# Nanobody edits against a nuclear transport factor 2 family protein

Target, a nuclear transport factor 2 family protein from Dyella: MDAEIALPLLETYAAAWSEPDSVKRLKMLEATWVADGTYYDPHVEVVGHQALADYMQGFQGNVPGGHFVYTTKPDGHHNFFRTHWKLLNEAKATLHVGTSFVQFTEEGRIARVTGFFGEPAAA

Starting nanobody, numbered sequentially along its chain: EVQLVESGGGLVQPGGSLRLSCAASDYRVIIIYMGWYRQAPGKGREFVAAIDLGGNINYADSVKGRFTISRDNSKNTVYLQMNSLRAEDTAVYYCAAISSEDPFKMYWGQGTQVTVSS

All structures and changes in binding described here are computed, not measured.

## Contacts of CDR3 and CDR1

Problem: What does M106V do in the binder's CDR3?

Solution: M106V is predicted to be strongly deleterious. Methionine only grazes target N62, V63, P64 and L95, yet with valine no reliable complex is modelled. Such light contacts do not explain so large a loss. The starting design remains the parent sequence, the best so far, on which each variant is built.

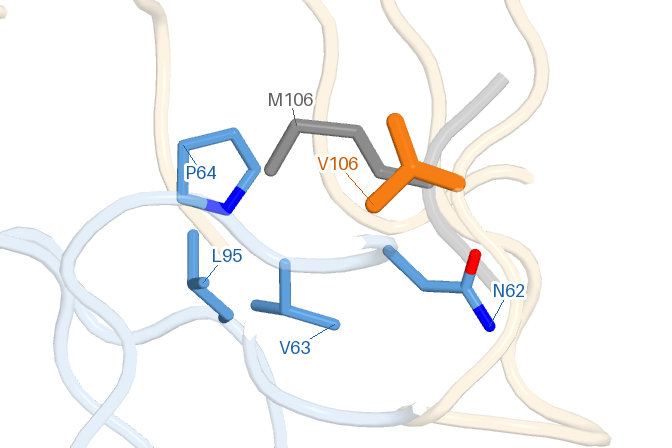
M106V near target N62, V63, P64 and L95, with the old side chain gray, the new one orange and target residues blue. These views use one predicted model apiece and draw its polar contacts as dashes; the text counts only contacts that most of the models share.

Problem: How does Y33G in CDR1 fare?

Solution: With Y33G, predicted affinity decreases. The tyrosine hydrogen-bonds to target N89 and rests against L95. Glycine has no side chain for either job, which may be why its binding position is uncertain.

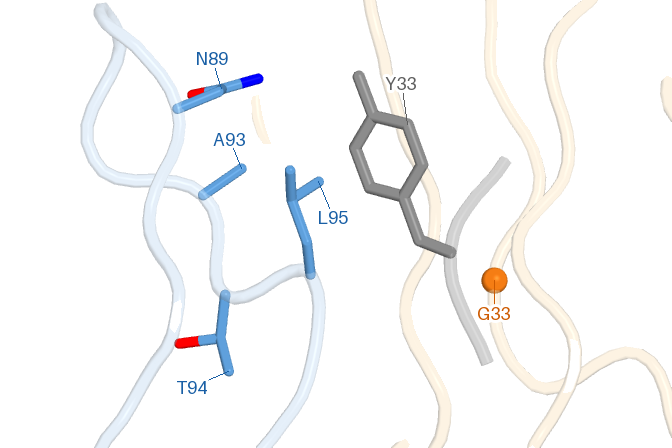
Y33G beside target N89, A93, T94 and L95.

Problem: What follows from S100T in CDR3?

Solution: S100T is predicted to be neutral and is not kept. Serine and threonine both form a backbone hydrogen bond with target H96, which an extra methyl group apparently leaves undisturbed.

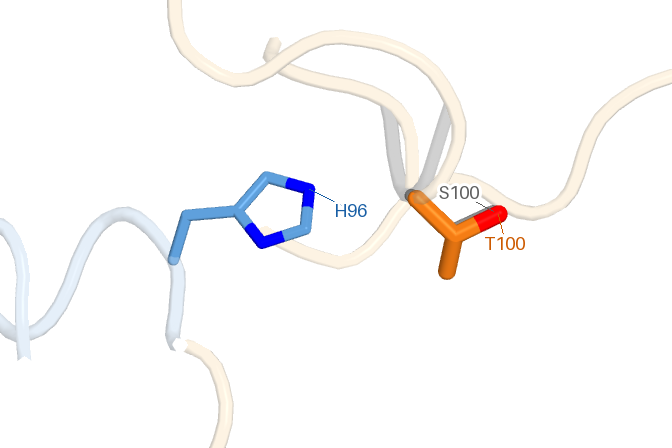
S100T beside target H96.

## CDR2 and the middle of CDR3

Problem: What is the joint effect of D52E/L53N/D102N/P103K?

Solution: This variant comes out far behind in the prediction, with no dependable placement on the target. In the parent's CDR2, D52 brushes target T94 and L53 has no stable contact. In CDR3, D102 lies against target H43, and P103 against H96 and F117. A charged lysine may suit those rings poorly, but no single edit can be blamed.

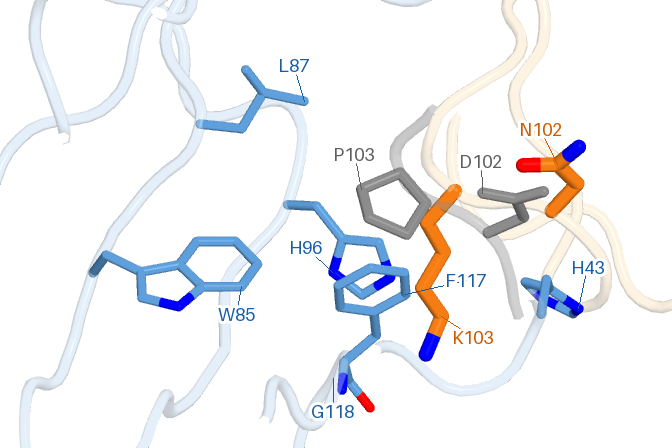
P103K and D102N near target H43, H96 and F117.

Problem: What happens with D102R alone?

Solution: D102R is predicted to be beneficial and enters the parent sequence. Arginine lies against target H43, as aspartate did. The new contacts arise in CDR2, where binder L53 now forms a backbone-to-backbone hydrogen bond with target T94 and packs against T94 and H96. The longer, positive side chain may shift how the nanobody sits, though its own contacts do not show how.

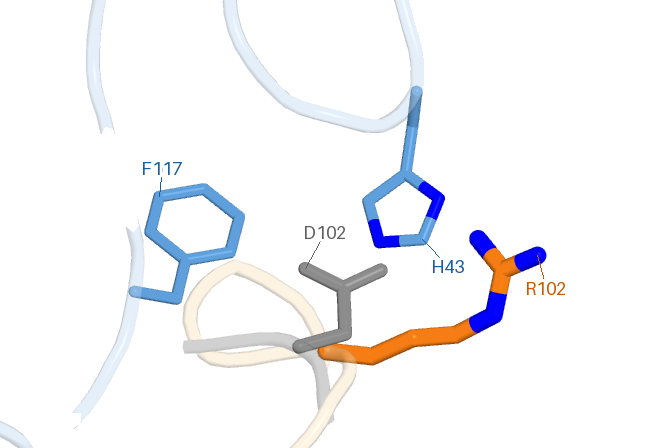
D102R beside target H43 and F117.

Problem: And the neighboring edit, E101R?

Solution: E101R gives a poorer predicted binder and is dropped. Both residues make a backbone hydrogen bond with target H43, so the contacts leave the decline unexplained.

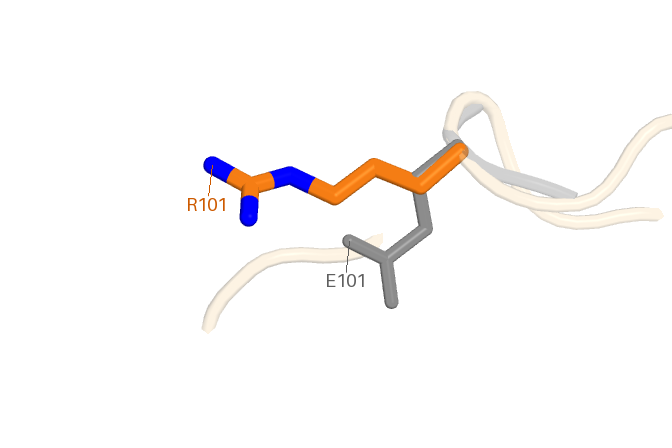
E101R, with no target residue close enough to be drawn.

Problem: How does the interface respond to F104G in CDR3?

Solution: Predicted affinity decreases sharply with F104G. The phenylalanine nestles among target W17, Y55, F59, F68 and F117 and makes a backbone hydrogen bond with N62. With glycine, no convincing complex emerges. The ring probably anchors the binder by burying nonpolar surface in this aromatic pocket.

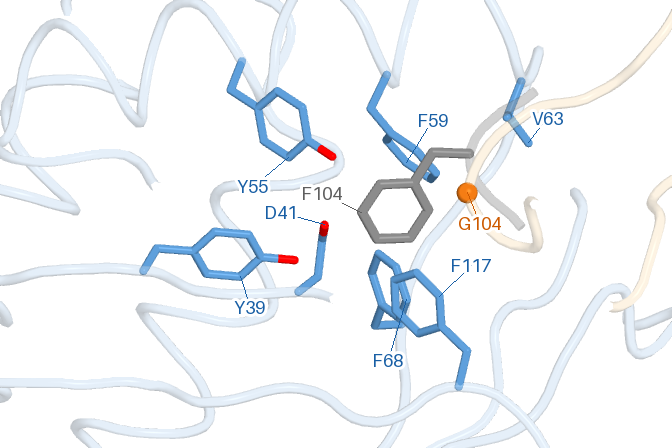
F104G among target Y55, F59, F68 and F117.

Problem: What does D52N change in CDR2?

Solution: D52N is predicted to be harmful. In the current parent, aspartate packs against target A93 and T94 and hydrogen-bonds to the T94 backbone. Asparagine only skims T94, and binder L53 loses its hold on T94 and H96. The carboxylate, a stronger hydrogen-bond acceptor than an amide, plausibly keeps this loop seated.

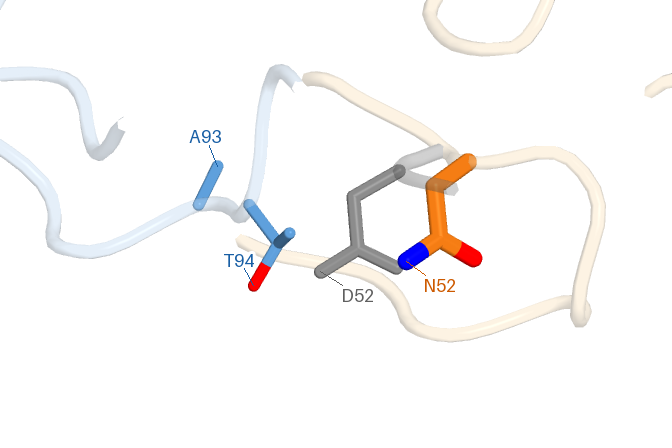
D52N beside target A93 and T94.

## Around target T94 to V97 and the aromatic pocket

Problem: How does I32T/Y33F/G54F/E101R compare with the parent?

Solution: It is a much better predicted binder and becomes the parent sequence. Binder T32 keeps isoleucine's contact with target H96 and adds a hydrogen bond to the L95 backbone. F33, lacking a hydroxyl, gives up the bond to target N89 but rests on A93 and L95. Where glycine had no lasting contact, F54 covers target K86, T94 and V97. R101 retains the backbone bond with H43.

The added hydrogen bond and buried surface could both help, but the credit belongs to the group. E101R was unfavorable alone, so being carried along does not show that it contributes.

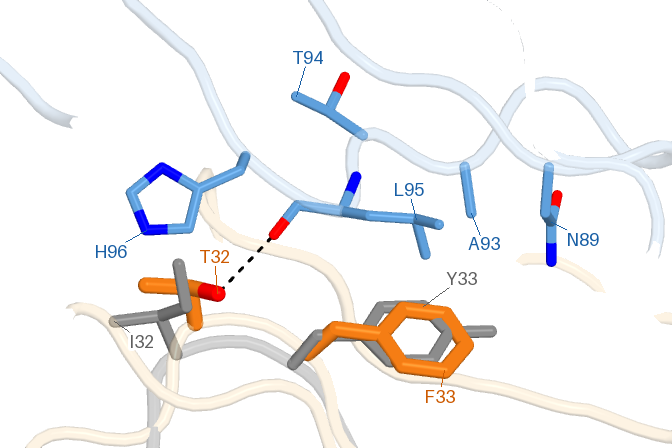
Y33F and I32T near target N89, A93, L95 and H96.

Problem: What comes of F33L/L53F/P103I/F104V?

Solution: The combination is predicted to be severely deleterious, and its position on the target is unresolved. The parent has F33 on target A93 and L95, L53 along T94, H96 and V97, P103 on H96 and F117, and F104 in the pocket. Valine may fill that pocket too poorly, consistent with the glycine result, but the edits cannot be separated here.

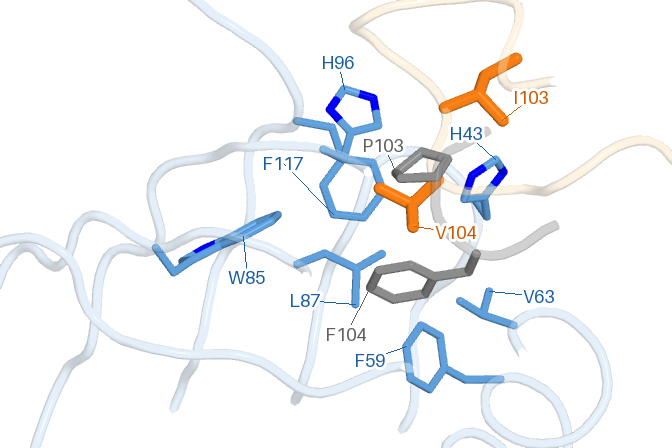
F104V and P103I near target H43, F59, H96 and F117.

Problem: What does L53F do by itself?

Solution: L53F comes out ahead in the prediction and is carried forward. Phenylalanine preserves leucine's backbone bond with target T94 and its packing on T94, H96 and V97, and also reaches E119. Elsewhere, binder F47 and S99 gain backbone hydrogen bonds with target E90 and H96 respectively, and M106 settles on L95, while F33 leaves A93. The broader ring seems to fit this surface better. An edit from a losing combination can therefore be useful alone.

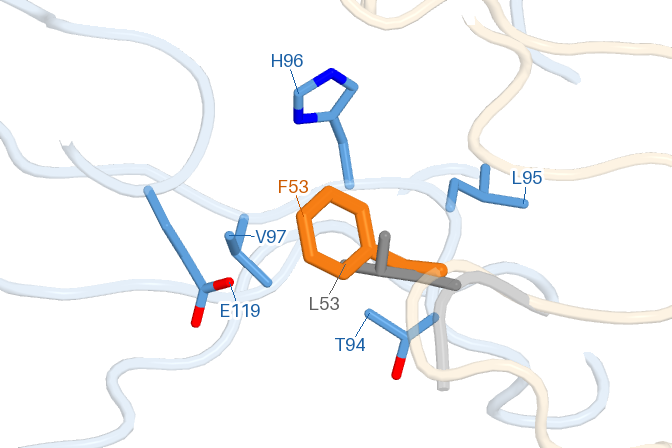
L53F beside target T94, H96, V97 and E119.

Problem: What is the net effect of F54H/R101T/P103A/F104Y?

Solution: The set is predicted to be neutral, so the parent stands. Binder Y104 keeps the pocket contacts and adds a hydrogen bond to target Y39. A103 still meets H96 and F117, and T101 still bonds to H43. However, H54 only grazes the patch that phenylalanine covered. Binder I98 gains contact with target L95, while T32 loses L95 and H96. Gains and losses may cancel.

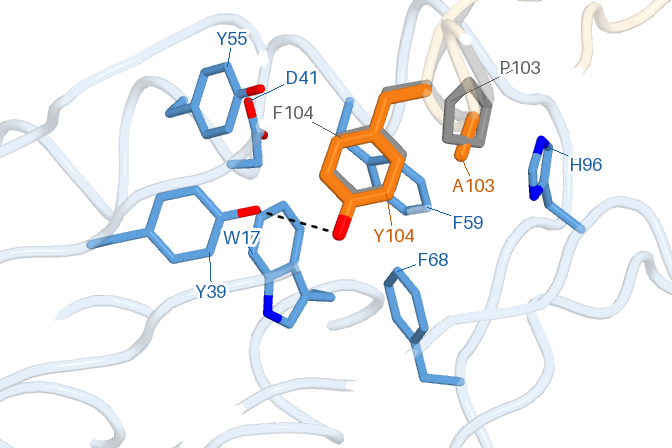
F104Y and P103A near target W17, Y39, Y55, F59, F68 and H96.

Problem: Where does F53L/S100E/R101E/R102D leave the design?

Solution: Predicted affinity decreases, and the variant is set aside. Binder L53 still packs on target T94, H96 and V97 but lacks the T94 backbone bond and the E119 contact. The acidic CDR3 residues keep the existing contacts with H96 and H43. Binder M106 loses target N62 and L95, although I98 gains L95. Undoing the favorable L53F and D102R edits could account for the decline, so the added negative charge need not be the cause.

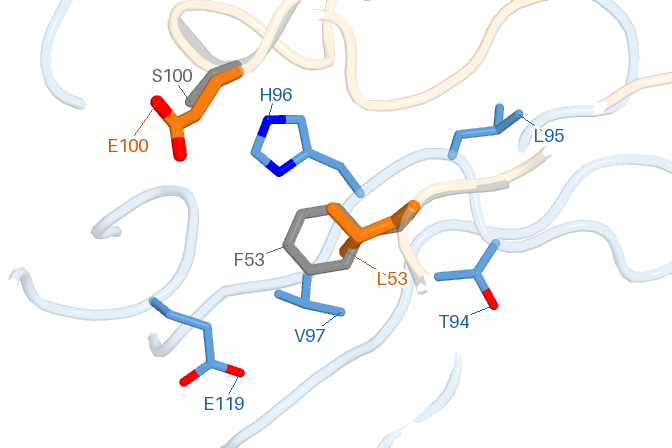
F53L and S100E near target T94, H96, V97 and E119.

## Side chains facing target H43, L95 and E119

Problem: What difference does R101W make?

Solution: R101W is predicted to be harmless but no improvement, and arginine stays. Tryptophan keeps the backbone bond with target H43 and adds packing on P42 and H43, while binder S99 loses its bond with H96. More local contact does not guarantee a better prediction.

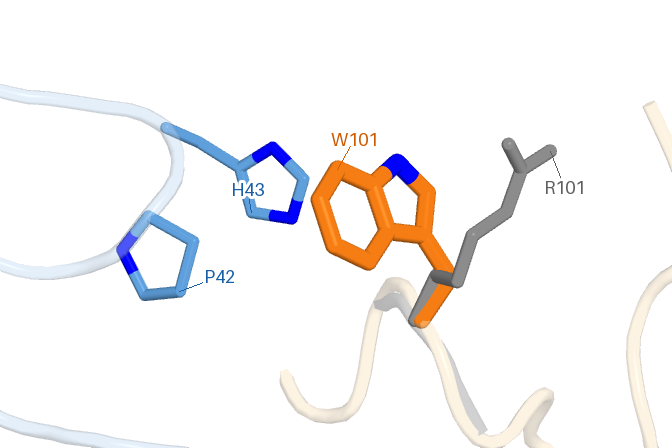
R101W beside target P42 and H43.

Problem: How is M106L received?

Solution: M106L comes out behind in the prediction. Leucine retains the backbone-to-backbone bond with target N62 but loses methionine's contact with L95, and binder F47 loses its bond with E90. Together with the valine result, this suggests that a flexible, unbranched side chain fits here better than a branched one.

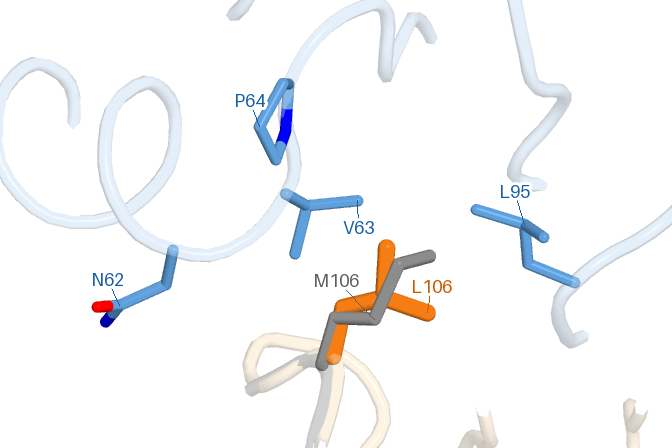
M106L near target N62, V63, P64 and L95.

Problem: What is the effect of F53K?

Solution: F53K is predicted to be deleterious. Lysine might be expected to pair with target E119, but it makes only glancing contact and gives up the ring's hold on T94, H96 and V97. Binder D52 loses its bond to T94, and F54 lifts off K86 and T94, although I98 gains L95. Nonpolar bulk at position 53 appears to support the whole CDR2 loop.

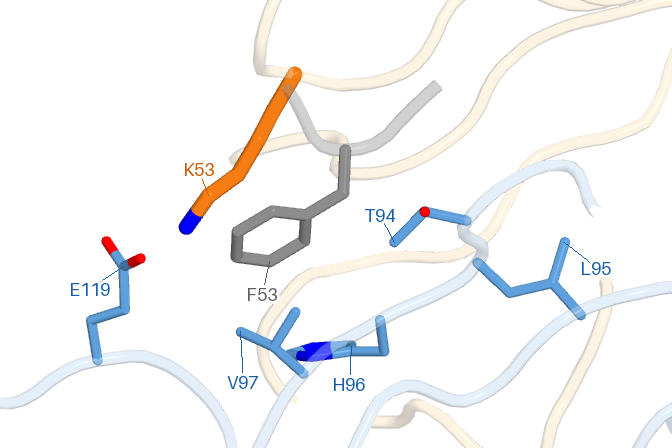
F53K near target T94, H96, V97 and E119.

## What this target wants

The best design carries I32T/Y33F/L53F/G54F/E101R/D102R. It is a far better predicted binder than the start, with a confidently modelled interface.

Final sequence: EVQLVESGGGLVQPGGSLRLSCAASDYRVIITFMGWYRQAPGKGREFVAAIDFFGNINYADSVKGRFTISRDNSKNTVYLQMNSLRAEDTAVYYCAAISSRRPFKMYWGQGTQVTVSS

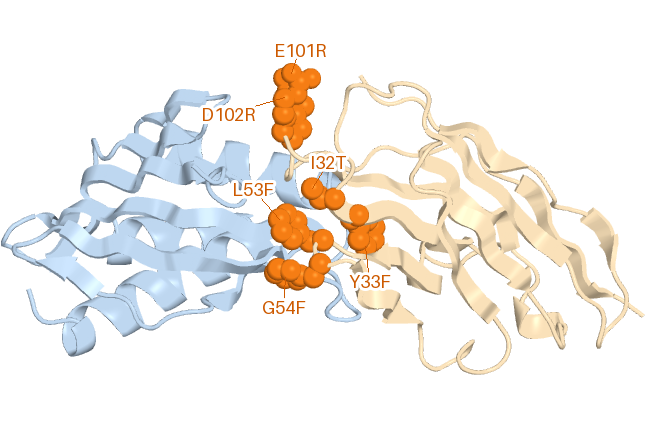
The final complex, with the target pale blue, the binder pale orange and the side chains that differ from the start as orange spheres.

The predictions favor an aromatic ring at binder position 104, filling the pocket of target W17, Y55, F59, F68 and F117. Phenylalanine serves, and tyrosine is tolerated within a combination. Beside it, they favor methionine at 106 against target L95, and arginine over aspartate at 102 against H43.

Along target A93 to V97, they favor aspartate at binder position 52 to accept a backbone hydrogen bond, and phenylalanine at 53 for packing. Binder T32, F33 and F54 extend this contact, though they are supported only as a group. Positions 100 and 101 bond through the backbone and allow some variation, although the effect at 101 is not the same in every variant.

The predictions disfavor small side chains at binder position 104, glycine at 33, branched replacements at 106, asparagine at 52 and lysine at 53.